Student: The target is a DUF6922 domain-containing protein from the Microgenomates group: MSNHPPKRLQATLWSNQVDNLDLNKDKNYIIHQILSIGSLEDWKWLFKIYPLNVLKTTFIKEPAKIYQPERFSLARILLGLKNHEFTKEYYVVNTPRIIRSKSA

The starting binder is an antibody Fv, numbered sequentially along each chain: VH: EVQLVESGGGLVKPGGSLRLSCAASGFTFSDYGMHWVRQTPEKRLEWVATINADGGDTYFPDSVKGRFTISRDNAKNSLYLQMNSLRAEDTAVYYCARSSNYDSDVYYHPMDVWGQGTTVTVSS VL: DIVMTQTPLSLSVTPGQPASISCKSSQRLVDSDGYSDLNWYLQKPGQSPQLLIYYAKLRYSGVPDRFSGSGSGTDFTLKISRVEAEDVGVYYCMQNVRLPFTFGGGTKVEIK

Folding the sequences together gives this model.
């Protein structure tokens, strides 16, 4: 009996081998990785495995700063949280043009 | 605060009818499949009915099929169970319960929120 | 119909000691992805059932990690590593793989 994500999610869950991930212990990583960069098929798996209240609680109470703005917005919509107040800086990575200073 | 509150239980004679209601609050009711589960005096839990989010699909065990009807009014955030041709074995506490996810496919999702229950007694 | 058989019927546990509850199904409870779709509920005295474990092994939101589920196929176990006074009540397993959905007969857990 598998307590691991399926092999087809390995590309989305790239920082760990899926066979070393535990659906309970690693749920914060699994949820945020799939919400931020997963395909629609990956999202279907996520919503099958985790009750919506587990997904919402993890998203709200355990933020991760890994989202592009549009993915953060989409995650809020699909989780039914578009009217919930968020501190975007806890989730969204800013990717505007970044000018690196060599004199600093 | 997600909340489900049942009402409409009472004493009824065999062959009679009752209509149970379940008022939902604290979540978008129209997104969720809903269930009725009863608990007999012997404390056994028995699934009674399921309805998907838009009300288009309903499901029943053989023990109540043809006698019970499940319906919902999404505008009023309300779930209903119409019970006809009641029998003594229908005596139970009736709970409404919510599916854990938006998908109304009943075989994937546990019942994660339950009401407090309403008591139905079928007795001569 | 899938028959869910729980043992024991009741359990009297010294506070802080472990407890173990068995649930056996008459048919395999494996979904298309290979996960066992078996749920555990707790009904505390005077309360409605509350979800503890889903997919045999996954803890619901807010459930302490002293609760763990194991097993697959037809044989499942709920373990409480250290029973506390708030864990008193009746535990039910439940399958939602096939209609009609069915529950186990319950296991009453008491503190002695």
């Amino acid at each position: 009996m598998s307590n691991h994500p399926p092999k087809r999610l390995q590309a989305t869950l790239w920082s760990n081998q899926v066979d070393n991930l535990d659906l309970n212990k690693d749920k914060n990583y699994i949820i945020h990785q799939i919400l931020s960069i997963g395909s629609l098929e990956d999202w279907k798996w996520l919503f099958k495995i985790y009750p919506l209240n587990v997904l919402k609680t993890t998203f709200i109470k355990e933020p991760a700063k890994i989202y592009q703005p549009e993915r953060f917005s989409l995650a809020r919509i699909l989780l039914g949280l578009k009217n919930h107040e968020f501190t975007k800086e806890y989730y969204v990575v800013n990717t505007p043009r970044i000018i690196r200073s060599k004199s600093a | 605060e997600v909340q489900l509150v049942e009402s409409g239980g009472g004493l009824v004679k065999p062959g009679g009818s009752l209509r149970l209601s379940c008022a939902a609050s604290g979540f978008t009711f129209s997104d969720y499949g809903m269930h009725w589960v009863r608990q007999t005096p012997e404390k056994r839990l028995e699934w009674v009915a399921t309805i998907n989010a838009d009300g288009g699909d309903t499901y029943f065990p053989d023990s109540v099929k043809g006698r019970f009807t499940i319906s919902r009014d999404n505008a009023k955030n309300s779930l209903y169970l119409q019970m006809n041709s009641l029998r003594a074995e229908d005596t139970a506490v009736y709970y409404c319960a919510r599916s854990s996810n938006y998908d109304s496919d009943v075989y994937y999702h546990p019942m994660d929120v339950w009401g407090q229950g309403t008591t139905v007694t079928v007795s001569s | 119909d899938i028959v869910m058989t729980q043992t024991p019927l009741s359990l009297s546990v010294t506070p802080g000691q472990p407890a173990s509850i068995s649930c056996k199904s008459s048919q395999r409870l494996v979904d298309s992805d290979g996960y066992s779709d078996l749920n555990w509920y707790l009904q505390k005295p005077g309360q409605s059932p509350q979800l503890l474990i889903y997919y045999a092994k996954l803890r619901y939101s807010g459930v302490p990690d002293r609760f763990s589920g194991s097993g697959s196929g037809t044989d499942f176990t709920l373990k409480i590593s250290r029973v506390e006074a708030e864990d008193v009540g009746v535990y039910y397993c439940m399958q939602n793989v096939r209609l009609p959905f069915t529950f186990g007969g319950g296991t009453k857990v008491e503190i002695k």

Where does it sit?

Tutor: Against the target's N-terminal loop and a largely helical stretch from Trp45 to Val54. Heavy-chain CDR-H3 meets target Phe47, Pro51 and Leu52, while light-chain CDR-L1 and CDR-L2 reach target Lys48, Ile49 and the N-terminus. All structures and outcomes here come from computation, not experiment.

Student: So if I introduce heavy-chain Ser99→Thr and light-chain Asp37→Ala, does binding go down?

Tutor: No, predicted binding goes up, and this candidate becomes the incumbent, the design we build on. Neither position, in CDR-H3 and CDR-L1 respectively, steadily touches the target before or after, so contacts don't explain the gain.

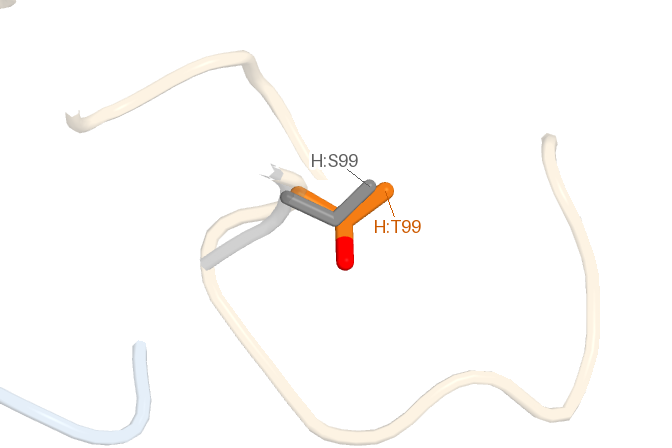
Heavy-chain Ser99→Thr, old side chain gray and new orange, with no target residue (blue in close-ups) near enough to draw. Only one of the repeated predictions is pictured each time, with dashes for its possible hydrogen bonds; only those that persist from model to model count as bonds in the text.

Student: Should I prioritize light-chain Lys57→Tyr?

Tutor: No, expected binding falls. This CDR-L2 lysine rests against target Asn3 and hydrogen-bonds to target Asn24 through its backbone. Tyrosine keeps both contacts and adds a hydrogen bond to target Asp22, which leaves the decline unexplained.

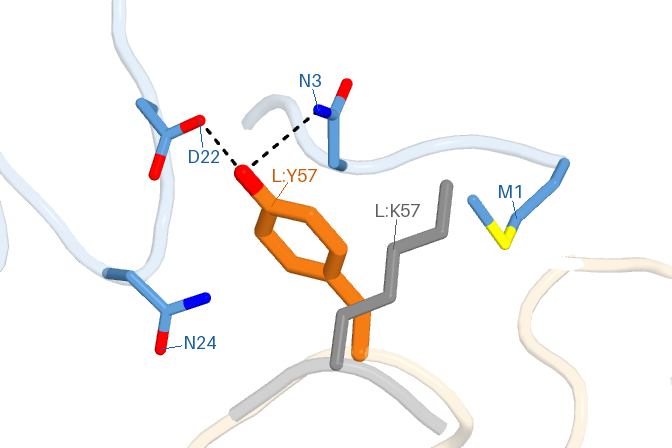
Light-chain Lys57→Tyr beside target Asn3, Asp22 and Asn24.

Student: Is combining heavy-chain Asn101→Gly and Tyr102→Arg with light-chain Val97→Thr favourable or unfavourable?

Tutor: Strongly unfavourable, as modelled. In CDR-H3, the asparagine hydrogen-bonds to the backbone of target Phe47 and Tyr50, and glycine has no side chain to do so. Arginine still reaches target Leu52 but loses the tyrosine's packing against target Phe47. The light-chain position makes no steady contact. The heavy-chain losses probably matter most, though this candidate cannot separate them.

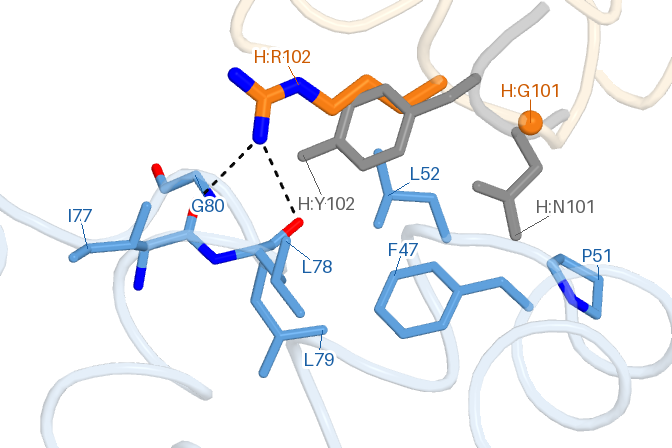
Heavy-chain Asn101→Gly and Tyr102→Arg near target Phe47, Leu52 and Leu78.

Student: How would heavy-chain Asn101→Asp and Tyr102→Gly, with light-chain Tyr35→Ile, change engagement?

Tutor: They greatly weaken predicted engagement, and the binder can no longer be placed reliably. Besides the CDR-H3 pair, they replace a CDR-L1 tyrosine that lies against target Leu23 and Ile49 and hydrogen-bonds to the target's His4 backbone. Perhaps too many anchors go at once.

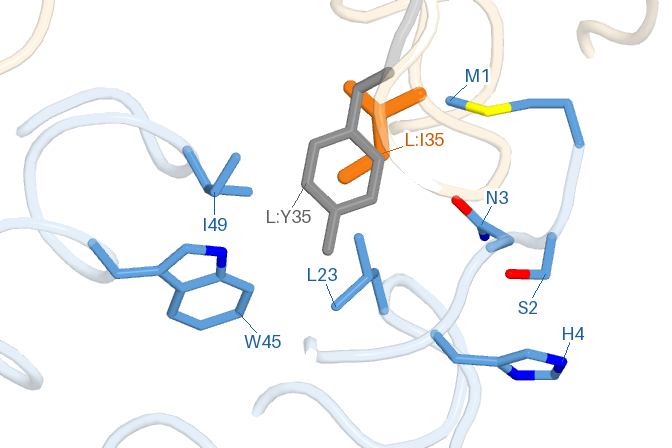
Light-chain Tyr35→Ile, overlaid on the incumbent's pose, near target His4, Leu23 and Ile49.

Student: If I introduce light-chain Ser36→Thr, does binding drop?

Tutor: No, computed binding holds about steady, and the incumbent stays. Neither small hydroxyl-bearing residue makes lasting target contact from this CDR-L1 position, although neighbouring contacts rearrange.

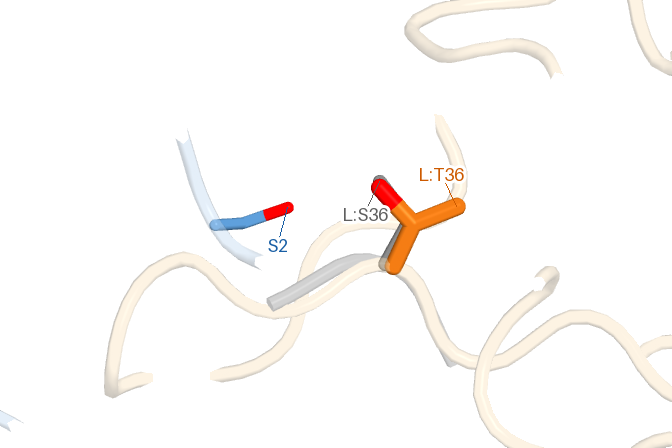
Light-chain Ser36→Thr near target Ser2.

Student: Should light-chain Asp33→Tyr be a priority?

Tutor: No, predicted binding falls steeply. This CDR-L1 aspartate forms salt bridges with target Arg8 and Lys48, whereas neutral tyrosine merely leans on that lysine. The binder shifts, and light-chain Asp31 loses its own bridge to the lysine, suggesting that negative charge helps position the loop.

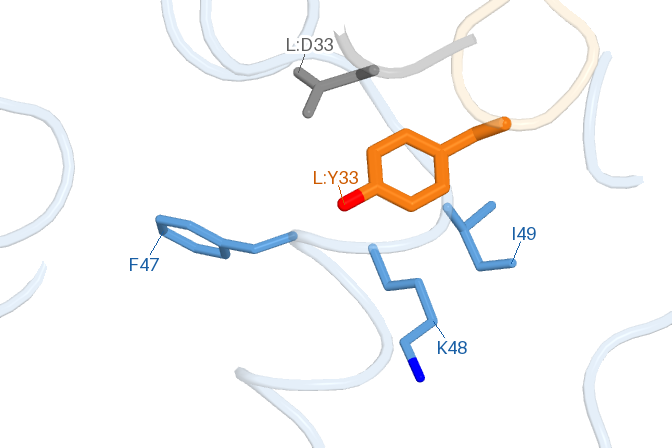
Light-chain Asp33→Tyr, with the old binder overlaid on the new pose, near target Phe47, Lys48 and Ile49.

Student: Is heavy-chain Tyr102→Phe favourable or unfavourable?

Tutor: Unfavourable in the prediction. Tyrosine nestles against target Phe47 and Leu52 and hydrogen-bonds to the target's Leu78 backbone. Phenylalanine keeps only the leucine contact. It lacks just the hydroxyl, so that bond probably holds the ring in place.

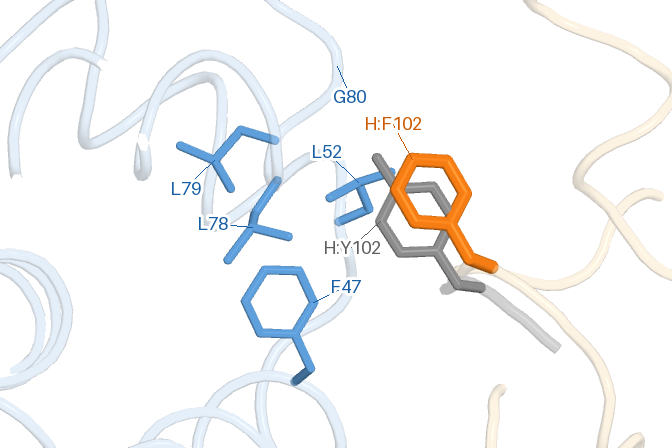
Heavy-chain Tyr102→Phe beside target Phe47, Leu52 and Leu78.

Student: How would heavy-chain Ser100→Glu with Asn101→Asp affect engagement?

Tutor: Modelled engagement weakens sharply. Glutamate, like serine, touches target Pro51 and Leu52, but aspartate loses all the asparagine's contacts. An amide can donate hydrogen bonds to backbone carbonyls and a carboxylate cannot. That is a likely cause, though the glutamate may contribute.

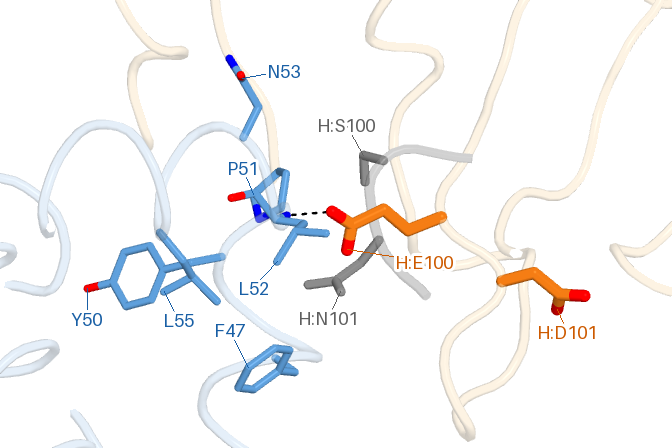
Heavy-chain Ser100→Glu and Asn101→Asp near target Phe47, Tyr50, Pro51 and Leu52.

Student: So if I introduce heavy-chain Ser100→Arg, does binding go down?

Tutor: Yes, expected binding drops a long way, and no dependable placement emerges. Serine sits against target Pro51 and bonds backbone to backbone with target Leu52. Such a close approach may leave no room for a long, charged side chain.

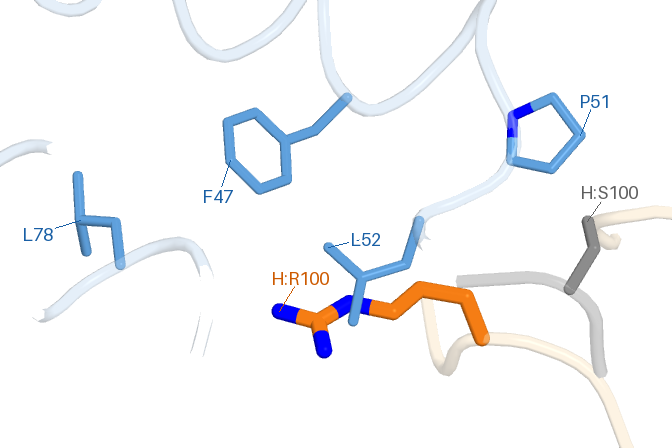
Heavy-chain Ser100→Arg, overlaid on the incumbent's pose, near target Pro51 and Leu52.

Student: Should I prioritize light-chain Tyr54→Ile when choosing binders to make?

Tutor: Yes, predicted binding rises, making this the incumbent. The framework tyrosine touches target Tyr50 and Pro51. Isoleucine keeps only the proline, but light-chain Leu58 now reaches target Ile49 and Tyr50, so a smaller hydrophobic residue may let CDR-L2 settle closer. The gain comes despite light-chain Asp33 losing its bridge to target Arg8.

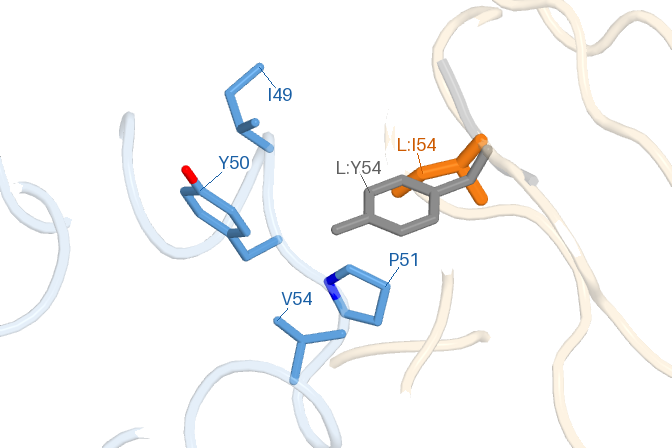
Light-chain Tyr54→Ile beside target Ile49, Tyr50 and Pro51.

Student: Are heavy-chain Tyr102→Leu and His109→Glu, plus light-chain Ile54→Thr, favourable or unfavourable?

Tutor: Very unfavourable for computed binding. Leucine loses the tyrosine's hold on target Phe47 and Leu78. The CDR-H3 histidine bonds to the target's Phe47 backbone and rests against target Lys48, while glutamate only grazes that lysine despite its complementary charge. Threonine still meets target Pro51. No single substitution can be blamed.

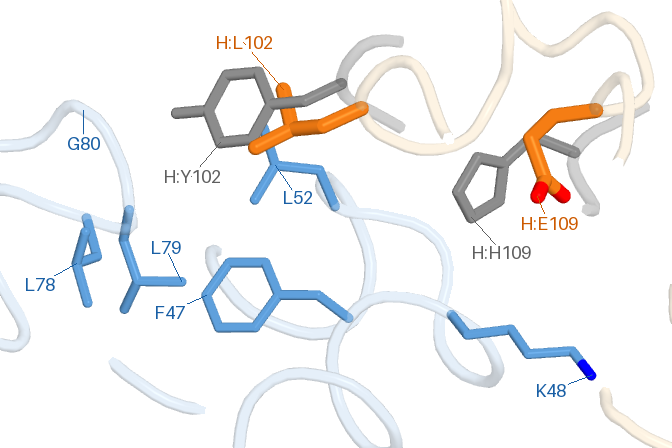
Heavy-chain Tyr102→Leu and His109→Glu near target Phe47, Lys48, Leu52 and Leu78.

Student: What would heavy-chain Asn101→Asp with light-chain Ile54→Tyr do to engagement?

Tutor: It is predicted to weaken greatly. Aspartate again forfeits the backbone bonds, and heavy-chain Tyr102 lets go of target Leu52 and Leu78. The light-chain substitution keeps contact with target Pro51 but undoes an earlier gain, so both probably contribute.

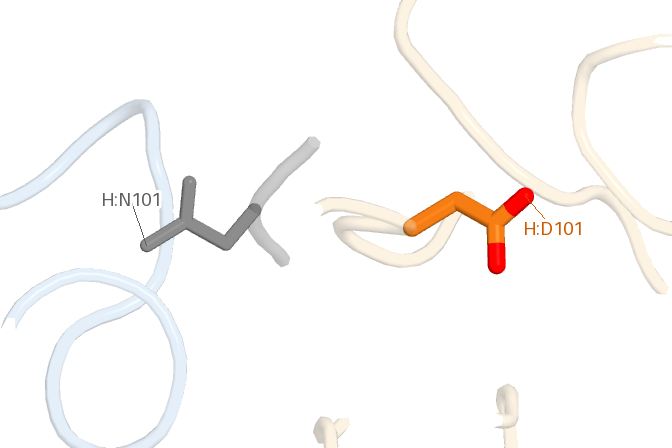
Heavy-chain Asn101→Asp, with the old binder overlaid on the new pose and no target residue near enough to draw.

Student: If I introduce light-chain Val97→Leu, does binding fall?

Tutor: No, modelled binding is about the same, so the incumbent remains. Neither side chain makes steady target contact from this CDR-L3 position.

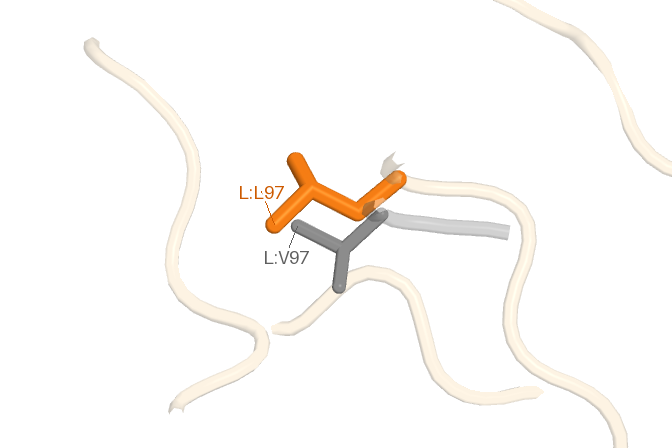
Light-chain Val97→Leu, with no target residue near enough to draw.

Student: Should I prioritize heavy-chain Val106→Ile with light-chain Ile54→Leu and Lys57→His?

Tutor: Yes, expected binding rises, and this becomes the incumbent. The heavy-chain position has no steady target contact either way, leucine stays against target Pro51, and histidine preserves lysine's contacts with target Asn3 and Asn24. Light-chain Arg59 gains packing against target Asn24, which may help, but no one substitution can take the credit.

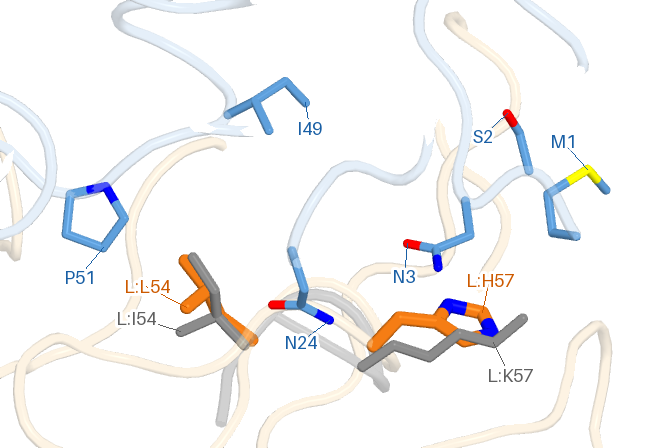
Light-chain Ile54→Leu and Lys57→His near target Asn3, Asn24 and Pro51.

Student: Is heavy-chain Asn101→Gly alone favourable or unfavourable?

Tutor: Unfavourable for predicted binding. Glycine loses the hydrogen bonds to target Phe47 and Tyr50 and only brushes target Leu52. With nothing else substituted, this supports a role for the amide.

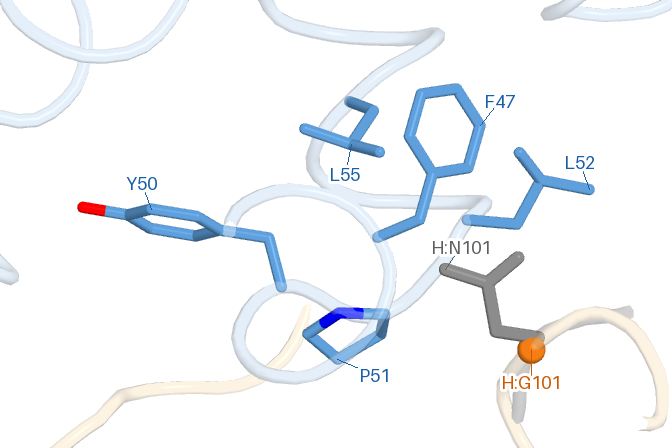
Heavy-chain Asn101→Gly beside target Phe47, Tyr50 and Leu52.

Student: Which design is best overall?

Tutor: The incumbent, carrying heavy-chain Ser99→Thr and Val106→Ile with light-chain Asp37→Ala, Tyr54→Leu and Lys57→His. Its interface is confidently modelled, and it is predicted to bind far better than the start: VH: EVQLVESGGGLVKPGGSLRLSCAASGFTFSDYGMHWVRQTPEKRLEWVATINADGGDTYFPDSVKGRFTISRDNAKNSLYLQMNSLRAEDTAVYYCARTSNYDSDIYYHPMDVWGQGTTVTVSS VL: DIVMTQTPLSLSVTPGQPASISCKSSQRLVDSDGYSALNWYLQKPGQSPQLLILYAHLRYSGVPDRFSGSGSGTDFTLKISRVEAEDVGVYYCMQNVRLPFTFGGGTKVEIK

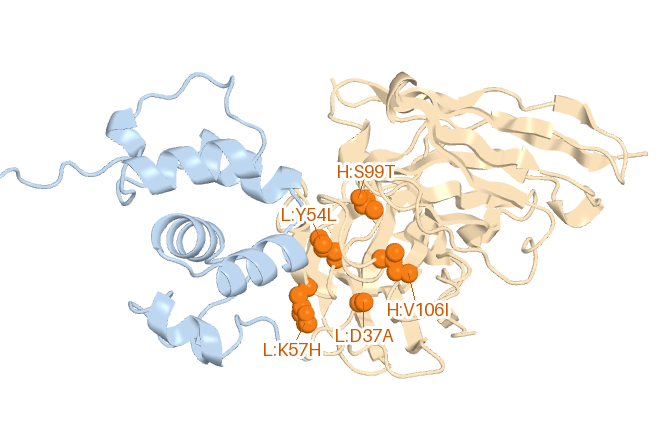
The whole final complex, target pale blue and binder pale orange, with side chains that differ from the start as orange spheres.

Student: What does this target want from a binder?

Tutor: The predictions favour a CDR-H3 that hydrogen-bonds to the target's backbone: small heavy-chain Ser100, the amide of heavy-chain Asn101, and both the ring and hydroxyl of heavy-chain Tyr102. They favour acidic light-chain Asp33, alongside light-chain Asp31, facing target Lys48, and isoleucine or leucine at light-chain position 54 against target Pro51. Light-chain Tyr35 and heavy-chain His109 look worth keeping, though neither is changed alone. The things to avoid are long, charged residues at heavy-chain 100, glycine or aspartate at heavy-chain 101, replacing heavy-chain Tyr102, and tyrosine at light-chain 33, 54 or 57.